# Tuning a nanobody against ribulose-phosphate 3-epimerase

The target, ribulose-phosphate 3-epimerase: MLIAPSMLSSDFSTLGEETARMERAGADWIHLDVMDAHFVPNLTFGAPIVGAIRPYTKLPFDVHLMISEPLRYVDDFLKAGADIISFHLEAESSVHETIRAIRAGGAKPAVALKPKTPVEAVLPFLDDLDMVLVMTVEPGFGGQSFMAPMMDKVRTLKAHGAFVEVDGGINPQTAVAAKEAGVDVCVAGTSVFHAPDAAKAIATLREGKGVVL

The starting nanobody, numbered sequentially along its chain: QVQLVESGGGLVQAGGSLRLSCAASRRGSMIIYTAWFRQAPGKEREFVAKIETLSGSATYGDSVKGRFTISRDKGKNTVYLQMDSLKPEDTAVYYCAAANSVDAGDSEEDFAYWGQGTQVTVSS

The two are predicted to dock like this:
């Protein structure tokens, strides 16, 4: 199981050094949450910030677009060095056109699902996608607990041969449930960045046994 | 679901060069590693090289290190094996393989997807 630290939980005043620190700690991907204050009730950062931190690591950039019109901005994130771009099925852009734009730019297209969006809605697109991101919390809201029922979506997607990422409420205990469901990638924020030892925190999550190292 | 197609095999003189290509289908799976294996007649399948497709990080088998170079073209979803200083003992069927797990090592059982292979023959 891969671990992708969410840079939202990092110290933004030293974002480049925080990114390099995650690579040294044994992270697999760097997860970058983009919010536009319209699709979700928060505003984070855009392509200029992604581009500014690109030189600090060789790790894949896993860009998560929580924005109303992802198709309009795909090219900016491609130029910034995104390796994987996920956009929401619930967003206003054409799914097929957005997938084509991401792939034409050399990145891997993925679709994200909010908790209330049924998994069946993404099934027609699976042949054109490299990954599905199952949200285990409502996007754009802090302080939420992992929604264990979302693991039923993961099991359905894995039965179709999909590669599956989960994001929201990942800790040593919830990583067990994710691993048992067949999750390929866990996005983790405070459980990594606020741990005394980020490398041990990442290793604990990757093993998915619930044992704090 | 993932389909791999090798190309670029053929007959080459010892000391010569050859470039193999592995094209992956874009149908519904993340590929973490792409690797080359080879099988000479009457021998077990042998690891040649692997690349992490997103980072470009490469690993080589001892028998080919310094002579072979694995690379990728992210835009074309294609992996290449540049084979230089070829020897008669490099004669084999070369297989492209793919894994969707970070835990994939250098063993053939770590790879879930396989191409049909391409013949490389090195004459003395």
């Amino acid at each position: 199981m891969l671990i992708a630290p969410s840079m939202l939980s990092s110290d933004f005043s030293t974002l480049g050094e925080e990114t390099a620190r995650m690579e040294r700690a044994g992270a697999d991907w760097i997860h970058l949450d983009v919010m536009d204050a319209h699709f979700v009730p928060n505003l984070t950062f855009g392509a200029p910030i992604v581009g500014a931190i690109r030189p600090y690591t060789k790790l894949p950039f896993d860009v998560h677009l929580m924005i109303s019109e992802p198709l309009r901005y795909v090219d900016d994130f491609l130029k910034a060095g995104a390796d994987i771009i996920s956009f929401h099925l619930e967003a206003e852009s054409s799914v097929h056109e957005t997938i084509r734009a991401i792939r034409a730019g050399g990145a891997k297209p993925a679709v994200a699902l909010k908790p209330k969006t049924p998994v069946e809605a993404v099934l027609p697109f699976l042949d054109d996608l490299d990954m599905v991101l199952v949200m285990t919390v409502e996007p754009g809201f802090g302080g939420q607990s992992f929604m264990a029922p979302m693991m039923d979506k993961v099991r359905t997607l894995k039965a179709h041969g999909a590669f599956v990422e989960v994001d929201g409420g990942i800790n040593p205990q919830t990583a067990v449930a994710a691993k048992e469901a067949g999750v390929d990638v866990c996005v983790a924020g405070t459980s990594v960045f606020h741990a005394p030892d980020a490398a041990k925190a990442i290793a604990t999550l990757r093993e998915g046994k619930g044992v704090v190292l | 679901q993932v389909q791999l197609v090798e190309s670029g095999g053929g007959l080459v003189q010892a000391g010569g060069s050859l470039r193999l290509s592995c094209a992956a289908s874009r149908r519904g799976s993340m590929i973490i590693y792409t690797a080359w294996f080879r099988q000479a007649p009457g021998k077990e399948r042998e690891f040649v090289a692997k690349i992490e497709t997103l980072s470009g990080s490469a690993t080589y088998g001892d028998s080919v290190k310094g002579r072979f170079t694995i690379s990728r073209d992210k835009g074309k979803n294609t992996v290449y094996l540049q084979m230089d200083s070829l020897k008669p003992e490099d004669t084999a069927v070369y297989y492209c393989a793919a894994a969707n797990s970070v835990d994939a090592g250098d063993s053939e059982e770590d790879f879930a997807y396989w191409g049909q292979g391409t013949q490389v023959t090195v004459s003395s």

All structures and shifts in binding described here were computed by a model, not measured.

## G28R and M30A

The first mutant altered two CDR1 residues. G28 made a backbone hydrogen bond with target D127, while M30 lay against target K108, D130, M131 and F163. A much weaker binder was predicted, so the starting nanobody remained the parent sequence. The mutant could not be placed reliably, leaving crowding by arginine and loss of methionine's packing as possible causes.

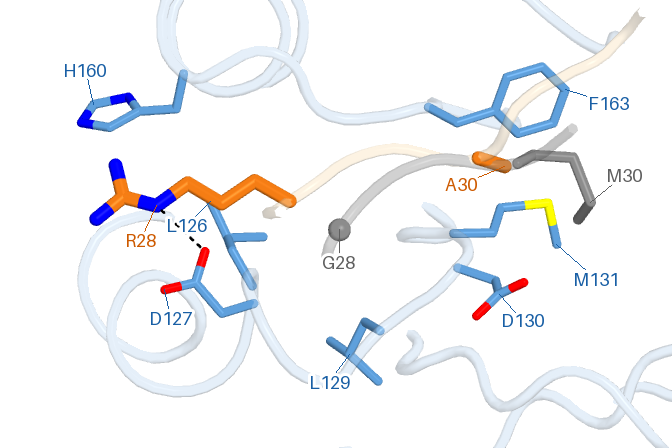
G28R and M30A near target D127, D130 and F163, with old side chains in gray, new ones in orange and target residues in blue. In every panel, a dashed line is a polar contact in that particular model; the text goes by what most predictions agree on, which may be fewer bonds.

## I32V and N100Q

I32 in CDR1 rested on target F163, which N100 in CDR3 only grazed. This mutant was expected to be a much stronger binder and became the parent sequence. Both new residues kept those contacts. Elsewhere, binder S29 gained hydrogen bonds to the target backbone at G161 and F163, while binder M30 left target K108 and M131. CDR1 may have settled differently, though neither change could be credited alone.

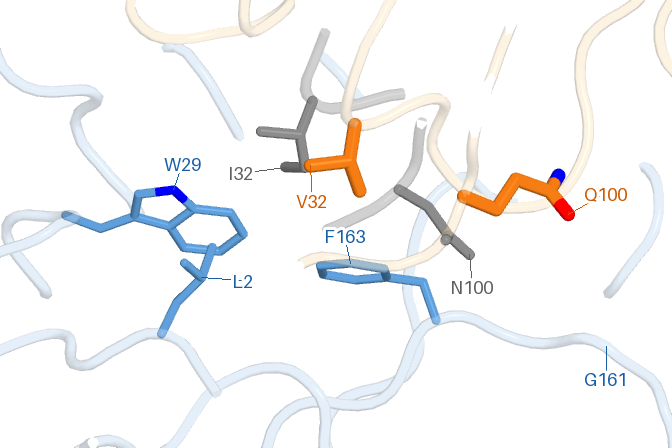
I32V and N100Q beside target G161 and F163.

## R27N and M30L

In CDR1, R27 brushed target D127, while M30 now contacted target W29, D130 and F163 and shared a backbone hydrogen bond with D130. The prediction was for a far weaker binder, and the parent sequence stood. No dependable pose emerged, but branched leucine may have fitted poorly where flexible methionine had lain.

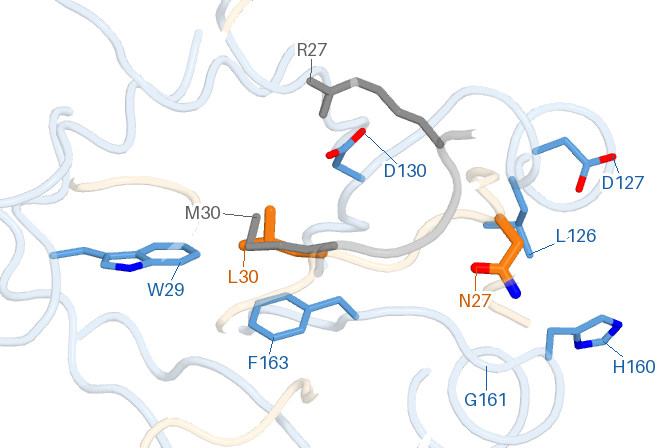
R27N and M30L with target W29, D127, D130 and F163.

## S29F and V102W

Binder S29 hydrogen-bonded to the target backbone at G161 and F163 and touched A162. In CDR3, V102 leaned on target L2 and F163. With aromatic rings at both positions, the mutant was expected to bind much more weakly and was dropped. Its placement was uncertain, and either ring could have been too bulky.

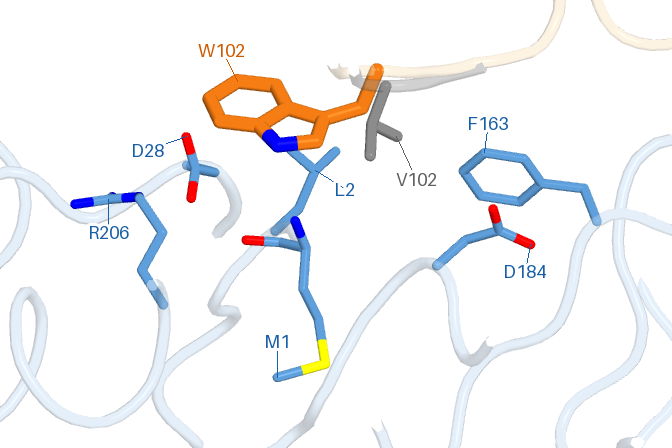
V102W laid onto the parent's pose, near target L2 and F163.

## L54F and V102Y

L54 in CDR2 sat against target W29, P60, I84 and K108, and binder V102 against target L2 and F163. The pair of changes gave a predicted weaker binder and was not kept. F54 traded target W29 for D83, and Y102 lost target F163. Although binder M30 regained target K108, binder S29 lost its bond to F163 and binder S55 its contact with P60. The larger rings probably displaced neighbouring contacts.

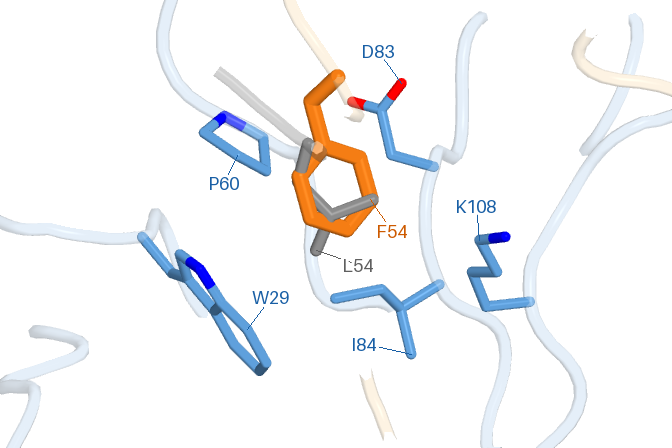
L54F among target W29, P60, D83, I84 and K108.

## V102L

Here binder V102, which touched target L2 and F163, was changed alone. A much weaker binder was expected, so valine stayed. Leucine kept target L2 but met D28 instead of F163, and binder S55 came away from target P60. Hydrophobicity alone seemed insufficient at a site that apparently suited valine's compact shape.

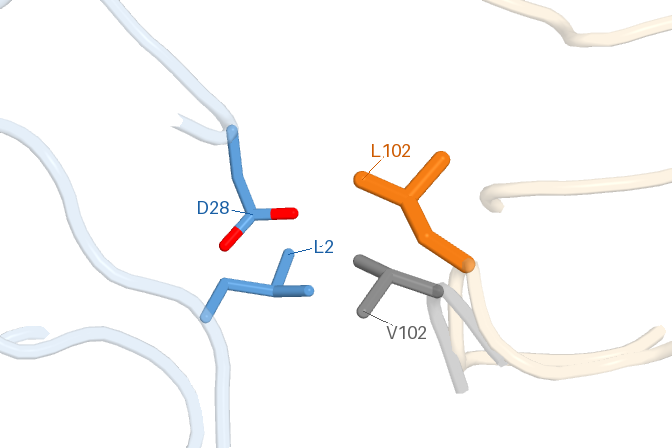
V102L near target L2 and D28, with the old binder laid onto the new pose.

## T53D

T53 in CDR2 had no consistent contact with the target. Aspartate there made for a far weaker predicted binder, and the parent sequence was retained. D53 formed a salt bridge with target K108, but binder S29 lost its hydrogen bond to target F163. The new charge pair may have come at the expense of CDR1's fit.

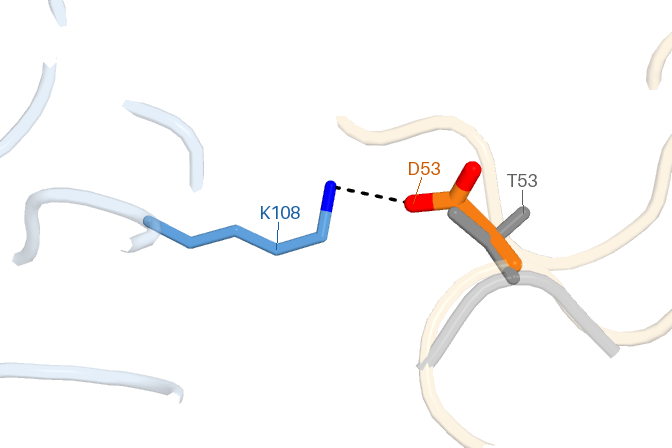
T53D beside target K108.

## S29D and S55T

Binder S29 bonded to the target backbone at G161 and F163, while S55 in CDR2 rested on target P60. This mutant was set aside as a much weaker binder in the model, with no trustworthy pose. Aspartate cannot donate a hydrogen bond as serine's hydroxyl can, which may have mattered, as may threonine's extra methyl group.

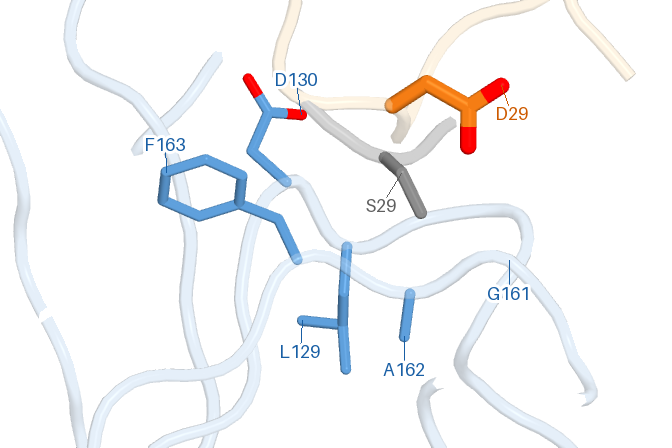
S29D near target D130, G161 and F163.

## R27L and S29N

Binder R27 lightly touched target D127, and binder S29 held the target backbone at G161 and F163. Changing both was expected to yield a far weaker binder, so neither change was carried forward. L27 still grazed D127, but N29 only skimmed target L129, D130 and G161. Losing serine's hydrogen bonds was a plausible cause.

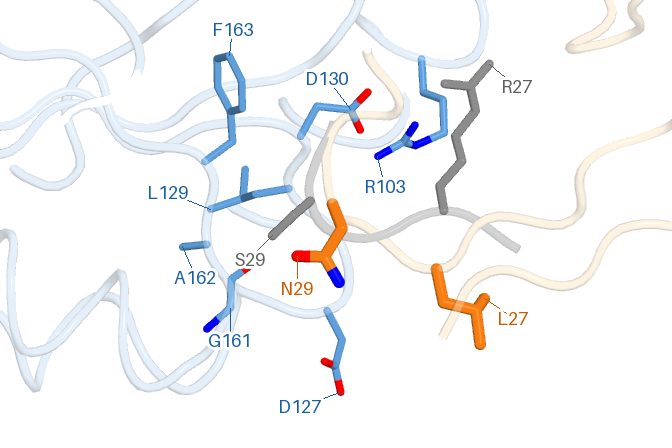
R27L and S29N with target D127, G161 and F163.

## S29R and D103E

This mutant replaced binder S29, with its two bonds to the target backbone, and D103 in CDR3, which scarcely reached target M1. It was expected to be about as strong a binder as the parent sequence, which stayed in place. R29 kept the bond to target G161, binder Q100 added another, and E103 bonded to the backbone of M1. Binder M30 gained target K108 but lost W29 and its backbone bond with D130. Gains and losses may have cancelled.

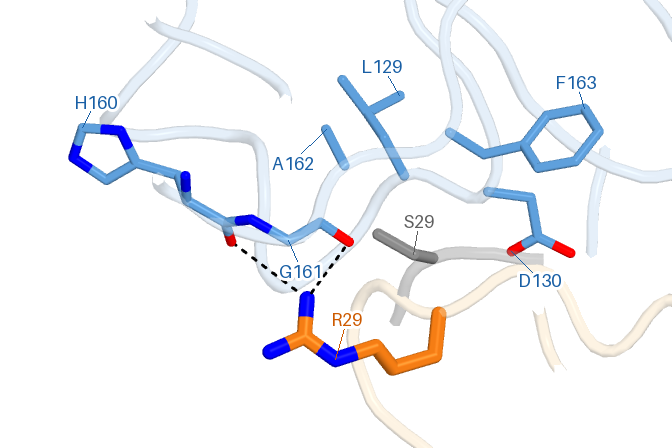
S29R beside target G161, A162 and F163.

## R27G and V102I

Binder R27 made only glancing contact with target D127, whereas binder V102 nestled against target L2 and F163. The model pointed to a much weaker binder, and both changes were discarded. Without a reliable pose, the cause remained open: glycine might have loosened CDR1, or isoleucine might have overfilled valine's site.

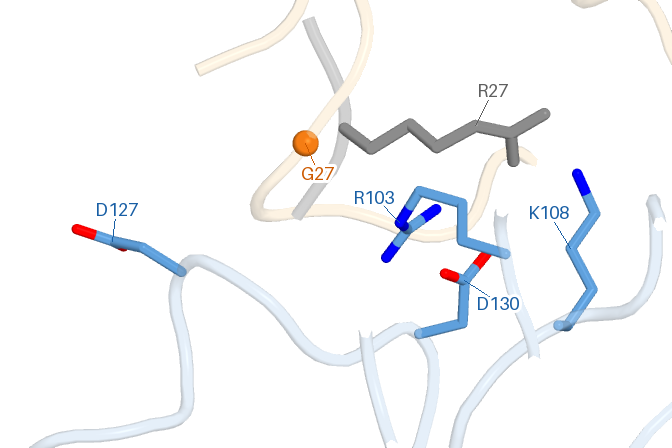
R27G laid onto the parent's pose, near target D127 and D130.

## M30L and E52I

Binder M30 lay across target W29, D130 and F163, while E52 in CDR2 had no lasting target contact. Predicted to be a far weaker binder, the mutant was left behind. It found no convincing pose. A second setback involving L30 cast suspicion on leucine, although that change was never tested alone.

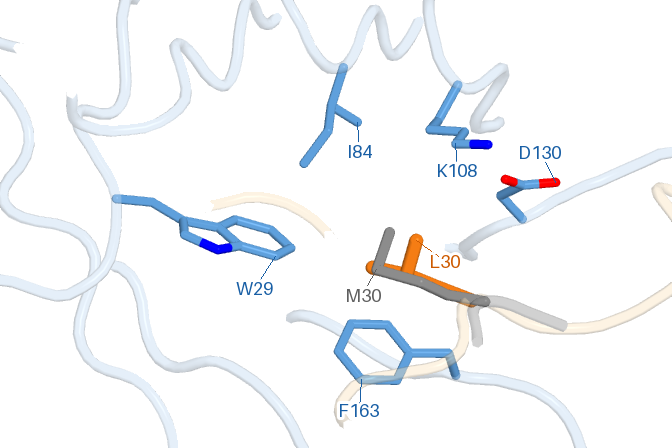
M30L among target W29, K108, D130 and F163.

## M30V

Only binder M30, the neighbour of target W29, D130 and F163, changed here. Valine was expected to make a much weaker binder, so methionine remained. No clear pose emerged, but this single change suggested that the site needed a long, unbranched side chain, consistent with the alanine and leucine mutants.

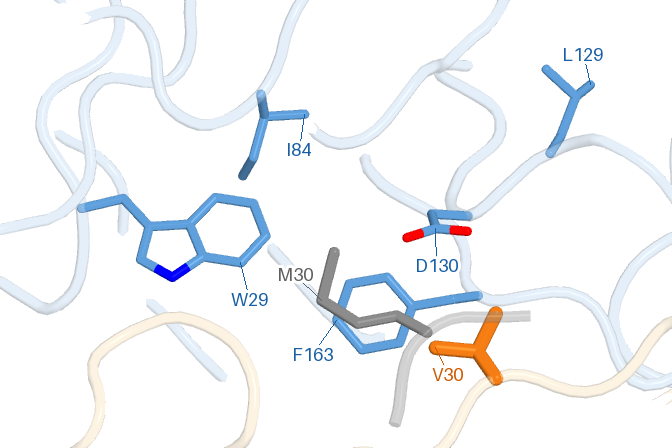
M30V near target W29, D130 and F163.

## R27E and G28S

Binder R27 grazed target D127, and binder G28 skirted target L126, D127, L129 and D130. The parent sequence held, as the computed outcome was a far weaker binder. The mutant's position was unresolved. Glutamate might have been repelled by the target's aspartates, or the loop might have needed glycine's flexibility.

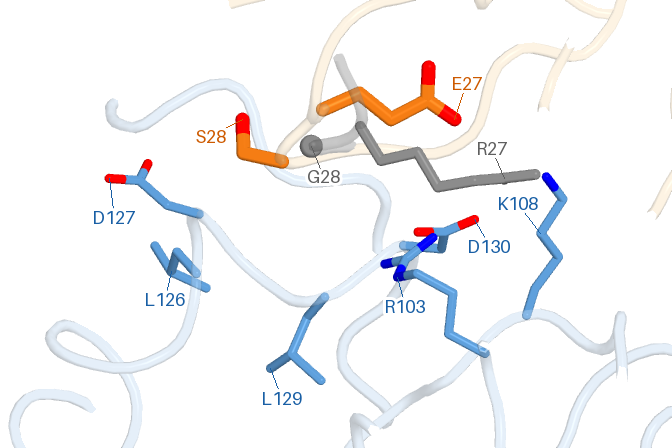
R27E and G28S beside target L126, D127 and D130.

## D103E and A112P

Within CDR3, D103 just reached target M1, and A112 made no regular target contact. This mutant was expected to be a stronger binder and became the parent sequence. E103 hydrogen-bonded to the backbone of M1, probably thanks to its extra length. P112 made no steady contact but might have stiffened the loop, so either change could have contributed.

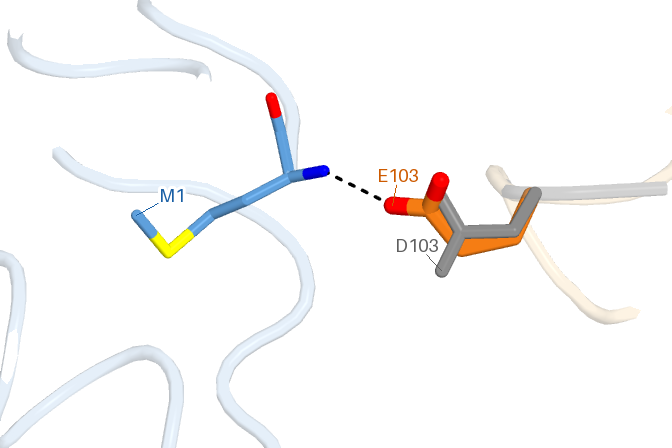
D103E next to target M1.

## T53D

Binder T53, still without a stable target partner, was changed to aspartate in the updated parent sequence. This time a stronger binder was predicted, and the change was kept. D53 again formed a salt bridge with target K108, but binder S29 retained both hydrogen bonds, and binder M30 gained target K108 and M131. The two intervening CDR3 changes may have let the bridge form without disturbing CDR1.

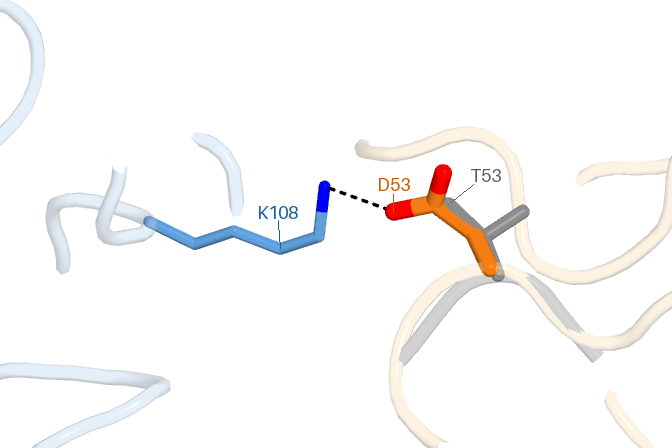
T53D and target K108.

## What the predictions favored

The best design carried I32V, T53D, N100Q, D103E and A112P, and was expected to be a much stronger binder than the starting nanobody.

Its sequence: QVQLVESGGGLVQAGGSLRLSCAASRRGSMIVYTAWFRQAPGKEREFVAKIEDLSGSATYGDSVKGRFTISRDKGKNTVYLQMDSLKPEDTAVYYCAAAQSVEAGDSEEDFPYWGQGTQVTVSS

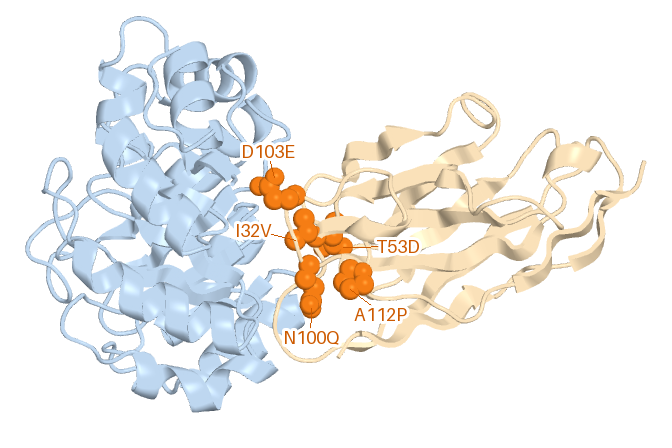
The whole final complex, with the target in pale blue, the binder in pale orange and side chains that differ from the start as orange spheres.

The predictions favored closely fitted hydrophobic side chains on the binder: flexible M30 against target W29, M131 and F163, compact V32 on F163, V102 on L2 and F163, and L54 against W29, P60 and I84.

Polar contacts surrounded this core. Binder G28 and S29 bonded to the target backbone, and E103 reached target M1. Binder R26, R27 and K74 paired with target D130, D127 and D83, respectively. An aspartate at binder position 53 complemented target K108, but was favored only once E103 and P112 were present.

The predictions argued against shortening or branching M30, enlarging V102, or giving up S29's hydrogen bonds without compensation. Mutants replacing binder R27, G28, L54 or S55 also fared poorly, though always alongside another change. New contacts tended to be favored when CDR1 kept its hold on the target backbone.